A histidine on one of the target's strands sits in the thick of this binding site, with lysines and a patch of acidic residues for company. The target is the asymmetrical bis(5'-nucleosyl)-tetraphosphatase from Diptera, and we are comparing variants of an 81-residue minibinder against it. Every structure and outcome here is a model's prediction, and none comes from an experiment.

The target sequence: MKKAAGFVLFRRLCGQIEYLLLKASYGDFHWSSPKGHVDPGEDDFTTALRETKEEAGYEEKDLIIHRDTPLTLNYQVKGKPKIVIYWLAELRDPNQEPILSEEHTALKWLTKEAAKECVGFKDNQDMIDKFHEMILAKDKK

The starting binder: SRSIAEMERQVAGLERRIARLDRIIARLERRLAILEAQGLGGSPAAIRLRRRLKAVNRRARKLETMADMTSLIIEHRKANQ

The binder has two helices, and the second supplies most of the interface. Its Arg61, Glu64, Thr65 and Asp68 gather around that target histidine, His37. Each design makes its substitutions in the binder, working from the best design so far.

## Histidine at 69

We begin with methionine 69 to histidine, and predicted affinity is lower. The methionine rests against the target's His30. Histidine keeps that contact and hydrogen-bonds to the target's Tyr26, His30 and Lys35. Those bonds may not repay the cost of taking a polar ring out of water, or a flexible chain may simply fit better.

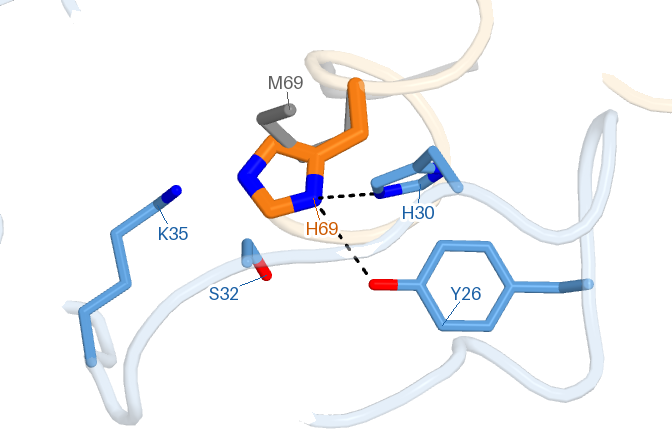
Methionine 69 to histidine, with the old side chain gray, the new one orange, and target Tyr26, His30, Ser32 and Lys35 blue. These views use one predicted model apiece and draw its polar contacts as dashes; the discussion ignores those that don't recur across predictions.

## Leucine at 66

Changing methionine 66 to leucine gives a poorer predicted binder. Both side chains lie against the target's Tyr26, which the binder's Leu14 now reaches too. The contacts don't explain the loss.

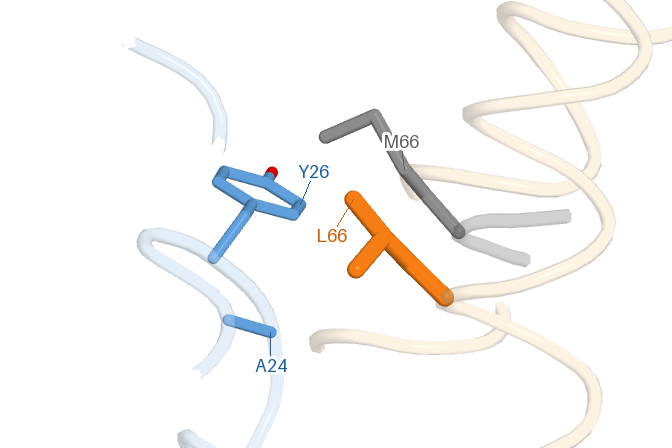
Methionine 66 to leucine, beside target Ala24 and Tyr26.

## Tryptophan at 68, histidine at 69

Now take aspartate 68 to tryptophan together with methionine 69 to histidine. The predicted effect is negative. Asp68 hydrogen-bonds to the target's His37 and pairs with its Lys82; tryptophan trades those bonds for packing against target Tyr75, Val77 and Lys82. His69 again bonds to target His30 and Lys35. Since that substitution is unfavorable alone, we can't assign the tryptophan its share.

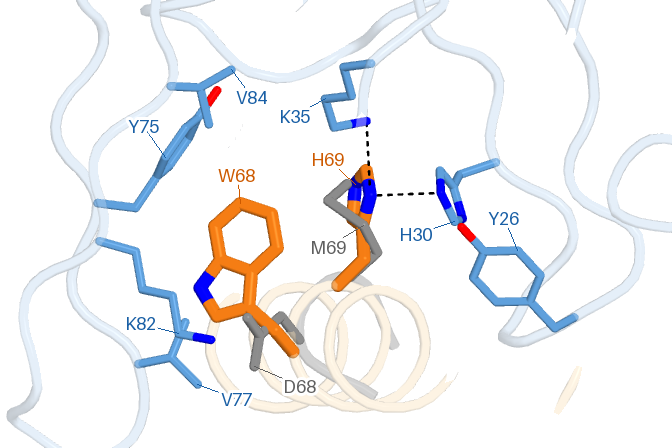
Aspartate 68 to tryptophan and methionine 69 to histidine, among target residues including His30, Lys35, Tyr75, Val77 and Lys82.

## Phenylalanine at 14, histidine at 58

Still working from the start, we combine leucine 14 to phenylalanine with arginine 58 to histidine, and predicted affinity is higher. Arg58 forms a salt bridge with the target's Glu54 but sits close to its positive Arg50. Histidine hydrogen-bonds to both and to target Asp39, plausibly easing the repulsion. Phe14 only grazes target Tyr26, where leucine has no steady contact. This design alone can't separate the substitutions, and both carry forward.

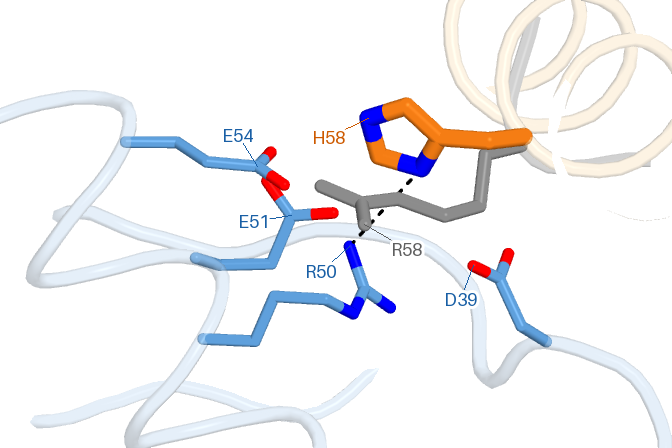
Arginine 58 to histidine, with target Asp39, Arg50, Glu51 and Glu54.

## Aspartate at 57

With asparagine 57 to aspartate, the predicted effect is negative. Asparagine leans on the target's Pro40, whereas aspartate brings a negative charge near its Asp39. The binder's His58 also loses its bonds to target Asp39 and Arg50, so repulsion may be unsettling this corner.

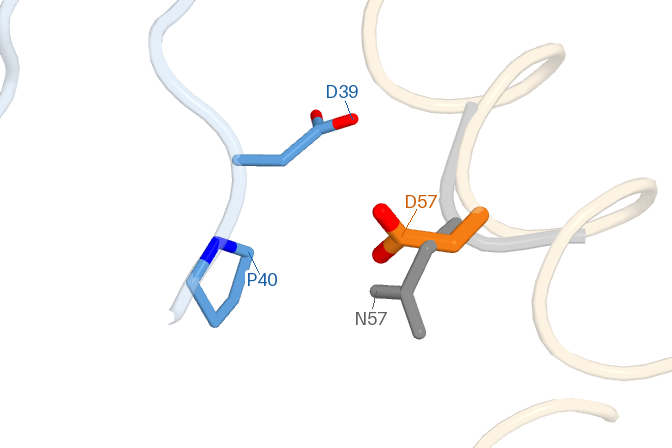
Asparagine 57 to aspartate, near target Asp39 and Pro40.

## Lysine at 7

Over on the first helix, methionine 7 to lysine lowers predicted affinity. Methionine covers Gly27 and Asp28 in a target loop. Lysine gains a salt bridge to that aspartate but lets go of the glycine, suggesting that a close fit along the loop is worth more than the charge pair.

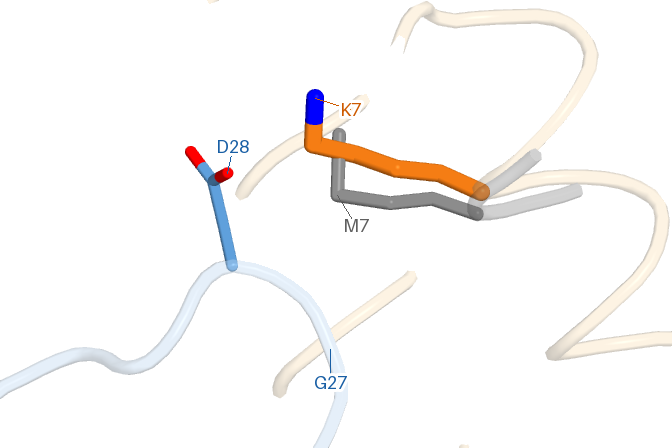
Methionine 7 to lysine, alongside target Gly27 and Asp28.

## Tyrosine at 69

Changing methionine 69 to tyrosine makes a much poorer predicted binder. Both residues touch the target's His30 and Lys35, although the binder's Met66 loses contact with target Glu103. Taken with the histidine result, this suggests a space that accepts a pliable, nonpolar chain more readily than a rigid ring.

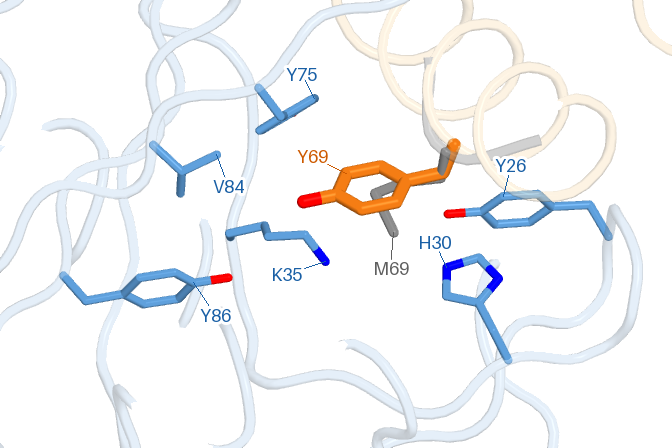
Methionine 69 to tyrosine, amid target Tyr26, His30, Lys35, Tyr75, Val84 and Tyr86.

## Glutamine at 57

What about asparagine 57 to glutamine? Predicted affinity is lower. The longer amide still meets the target's Pro40, while farther along, the binder's Glu64 loses its salt bridge to target Lys82. Neither observation gives us a clear cause.

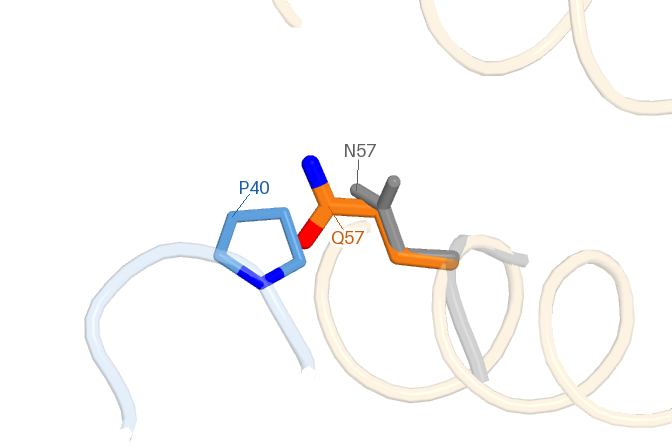
Asparagine 57 to glutamine, next to target Pro40.

## Leucine at 64

Next comes glutamate 64 to leucine, and the predicted effect is positive. Glutamate forms salt bridges with the target's Lys2 and Lys82. Leucine gives those up but stays against target Lys2 and His37, and the binder's Arg61 gains contacts, including a hydrogen bond to the backbone of target Val38. Nonpolar packing may matter more here than charge pairs, which must compete with water. Leu64 joins the best design so far.

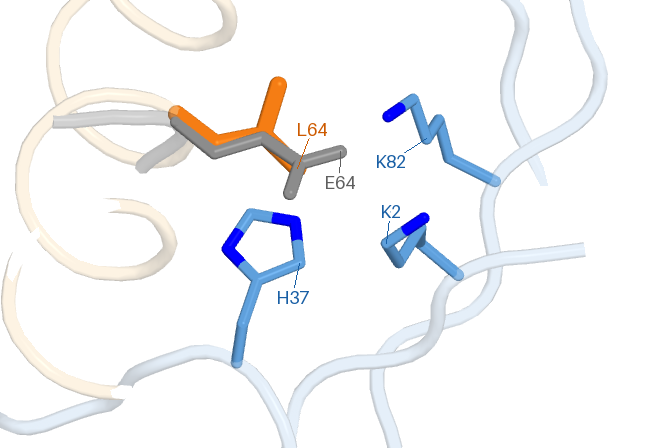
Glutamate 64 to leucine, with target Lys2, His37 and Lys82.

## Asparagine at 61

On that background, arginine 61 to asparagine yields a better predicted binder. Arginine holds its positive charge near the target's Lys2. Asparagine keeps the contact with target His37 and the bond to the Val38 backbone, and adds a hydrogen bond to target Asp39. The likely benefit is a short, neutral side chain that satisfies polar partners without repulsion. We keep Asn61.

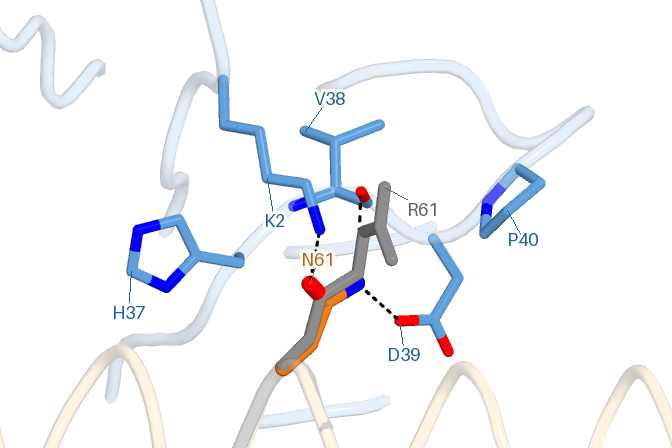
Arginine 61 to asparagine, among target Lys2, His37, Val38, Asp39 and Pro40.

## Lysine at 66

Changing methionine 66 to lysine leaves predicted affinity about the same. Methionine touches the target's Tyr26 and Glu103. Lysine retains only the tyrosine and, despite its charge, forms no salt bridge with the glutamate. Met66 stays.

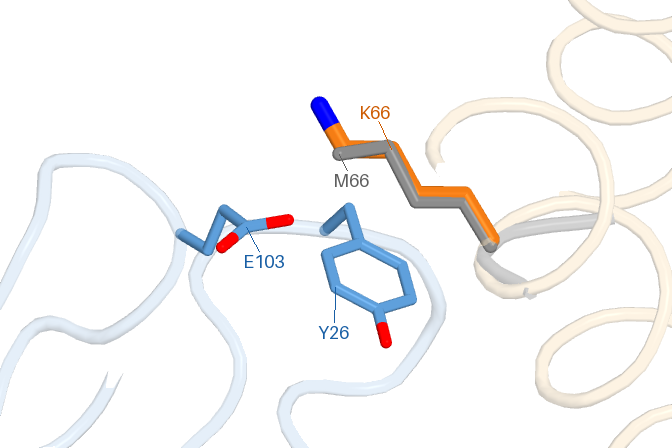
Methionine 66 to lysine, near target Tyr26 and Glu103.

## Tryptophan at 15

For glutamate 15 to tryptophan, the predicted effect is neutral. A salt bridge with the target's Lys78 gives way to a glancing contact, so that pair seems to contribute little. We retain Glu15.

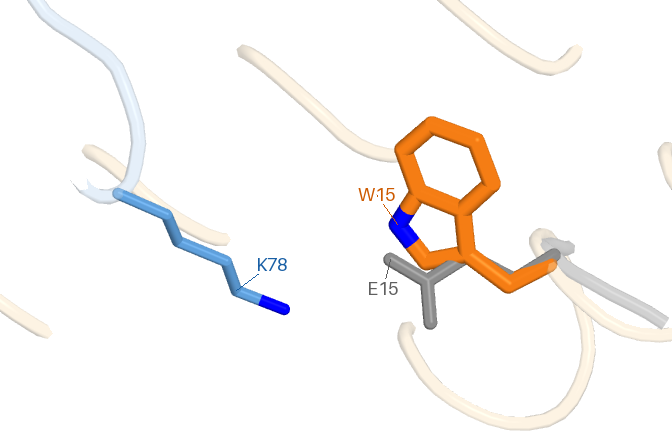
Glutamate 15 to tryptophan, beside target Lys78.

## Leucine at 14

Returning phenylalanine 14 to leucine gives a comparable predicted binder. The faint contact with the target's Tyr26 disappears at no evident cost. That points to His58 as the probable source of the gain when the two arrived together, though Phe14 remains in the best design so far.

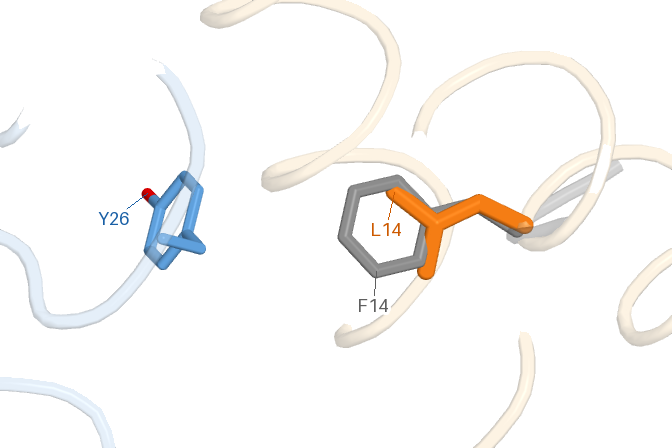
Phenylalanine 14 to leucine, near target Tyr26.

## Tyrosine at 61

With asparagine 61 to tyrosine, predicted affinity is lower. The ring lies against the target's Lys2, His37 and Pro40 and hydrogen-bonds to that lysine, but asparagine's bonds to target Asp39 and the Val38 backbone are gone. Those particular bonds appear to count for more than added bulk.

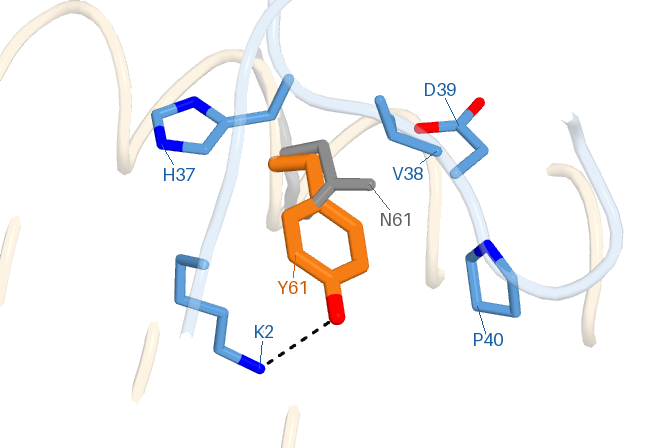
Asparagine 61 to tyrosine, with target Lys2, His37, Val38, Asp39 and Pro40.

## Methionine at 57, tyrosine at 66

This design pairs asparagine 57 to methionine with methionine 66 to tyrosine, and predicted affinity is essentially unchanged. Met57 preserves the contact with the target's Pro40. Tyr66 still meets target Tyr26 and Glu103, adding a hydrogen bond to the latter. The substitutions could each be neutral or could cancel out, and neither is kept.

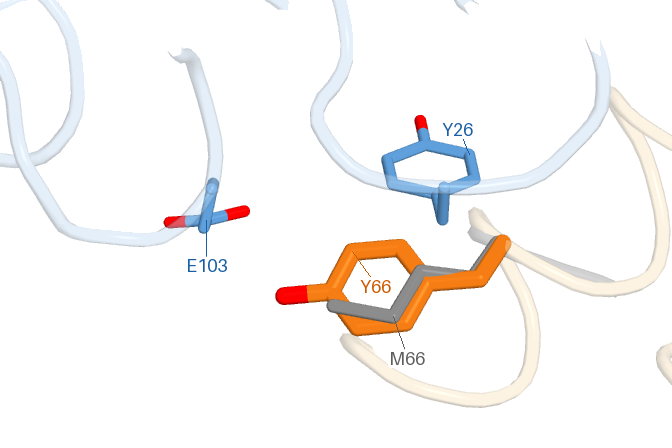
Methionine 66 to tyrosine, alongside target Tyr26 and Glu103.

## Arginine at 76

Toward the binder's C terminus, histidine 76 to arginine has no appreciable predicted effect. Either side chain can lie against the target's Phe121, perhaps because both end in a flat group. His76 stays in place.

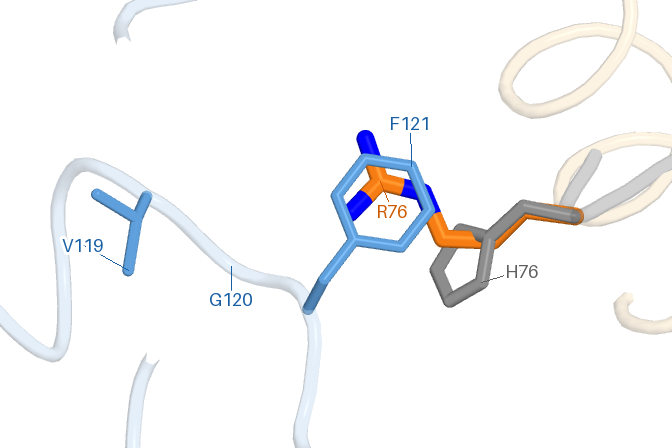
Histidine 76 to arginine, with target Val119, Gly120 and Phe121.

## Asparagine at 77

One residue along, arginine 77 to asparagine leaves predicted affinity level. Arginine forms a salt bridge with the target's Asp28, which asparagine scarcely reaches. The pair looks dispensable, but with nothing gained we keep Arg77.

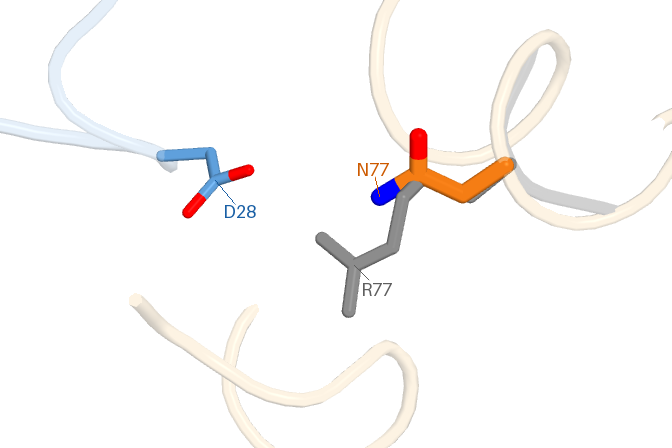
Arginine 77 to asparagine, near target Asp28.

## Aspartate at 29

Shortening glutamate 29 to aspartate produces a similar predicted binder. Neither residue makes lasting contact with the target, and the charge is conserved, so there is little reason for a difference. Glu29 remains.

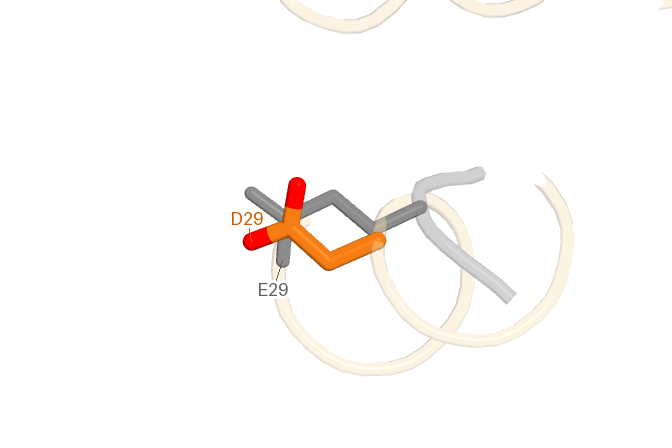
Glutamate 29 to aspartate, with no target residue near enough to draw.

## Histidine at 57

For asparagine 57 to histidine, the predicted effect is neutral. The ring rests on the target's Pro40 as the amide does and finds no new partner, so Asn57 stays.

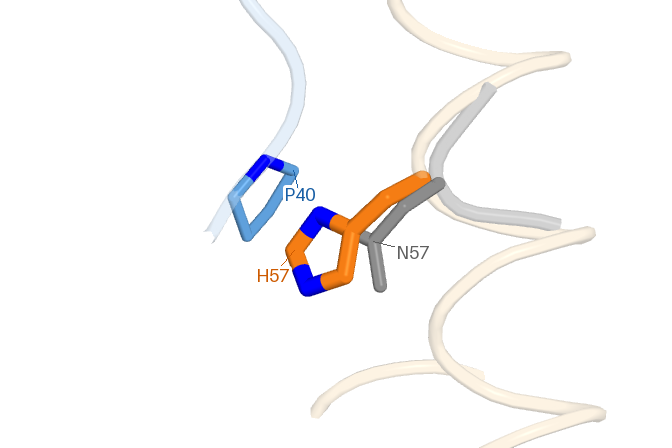
Asparagine 57 to histidine, beside target Pro40.

## What the target wants

The best design overall carries leucine 14 to phenylalanine, arginine 58 to histidine, arginine 61 to asparagine and glutamate 64 to leucine. It is a far better predicted binder than the start, and its interface is modelled with confidence.

Its sequence: SRSIAEMERQVAGFERRIARLDRIIARLERRLAILEAQGLGGSPAAIRLRRRLKAVNHRANKLLTMADMTSLIIEHRKANQ

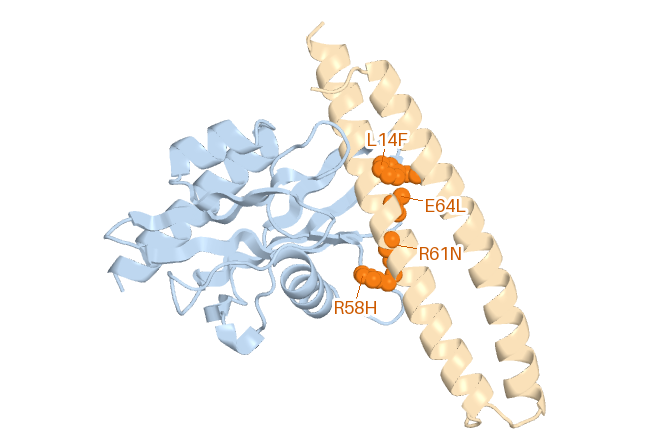
The whole final complex, with the target pale blue, the binder pale orange, and side chains that differ from the start as orange spheres.

So what do the predictions favor? Around the target's His37 and Asp39, they favor largely uncharged residues on the binder's second helix: a hydrogen-bonding histidine at 58, a short amide at 61 and a nonpolar leucine at 64. They also prefer flexible methionines at binder position 69, against target His30 and Lys35, and at 7, along target Gly27 and Asp28.

The modelled interface also uses the binder's Lys62, nestled among target glutamates, and its Thr65 and Asp68, bonded to target His37, though none of these is varied alone. Binder positions 14, 15, 29, 76 and 77 tolerate the alternatives tried. Positions 57 and 66 are choosier, accepting histidine and lysine respectively but faring poorly with aspartate or glutamine at 57 and leucine at 66.

The predictions argue against rings at binder position 69, tyrosine above all, and against tyrosine at 61 or lysine at 7. They also suggest keeping like charges away from the target's Lys2, Asp39 and Arg50. At this site of mixed charge, they favor a side chain that suits all its neighbors over one that merely offers a salt bridge.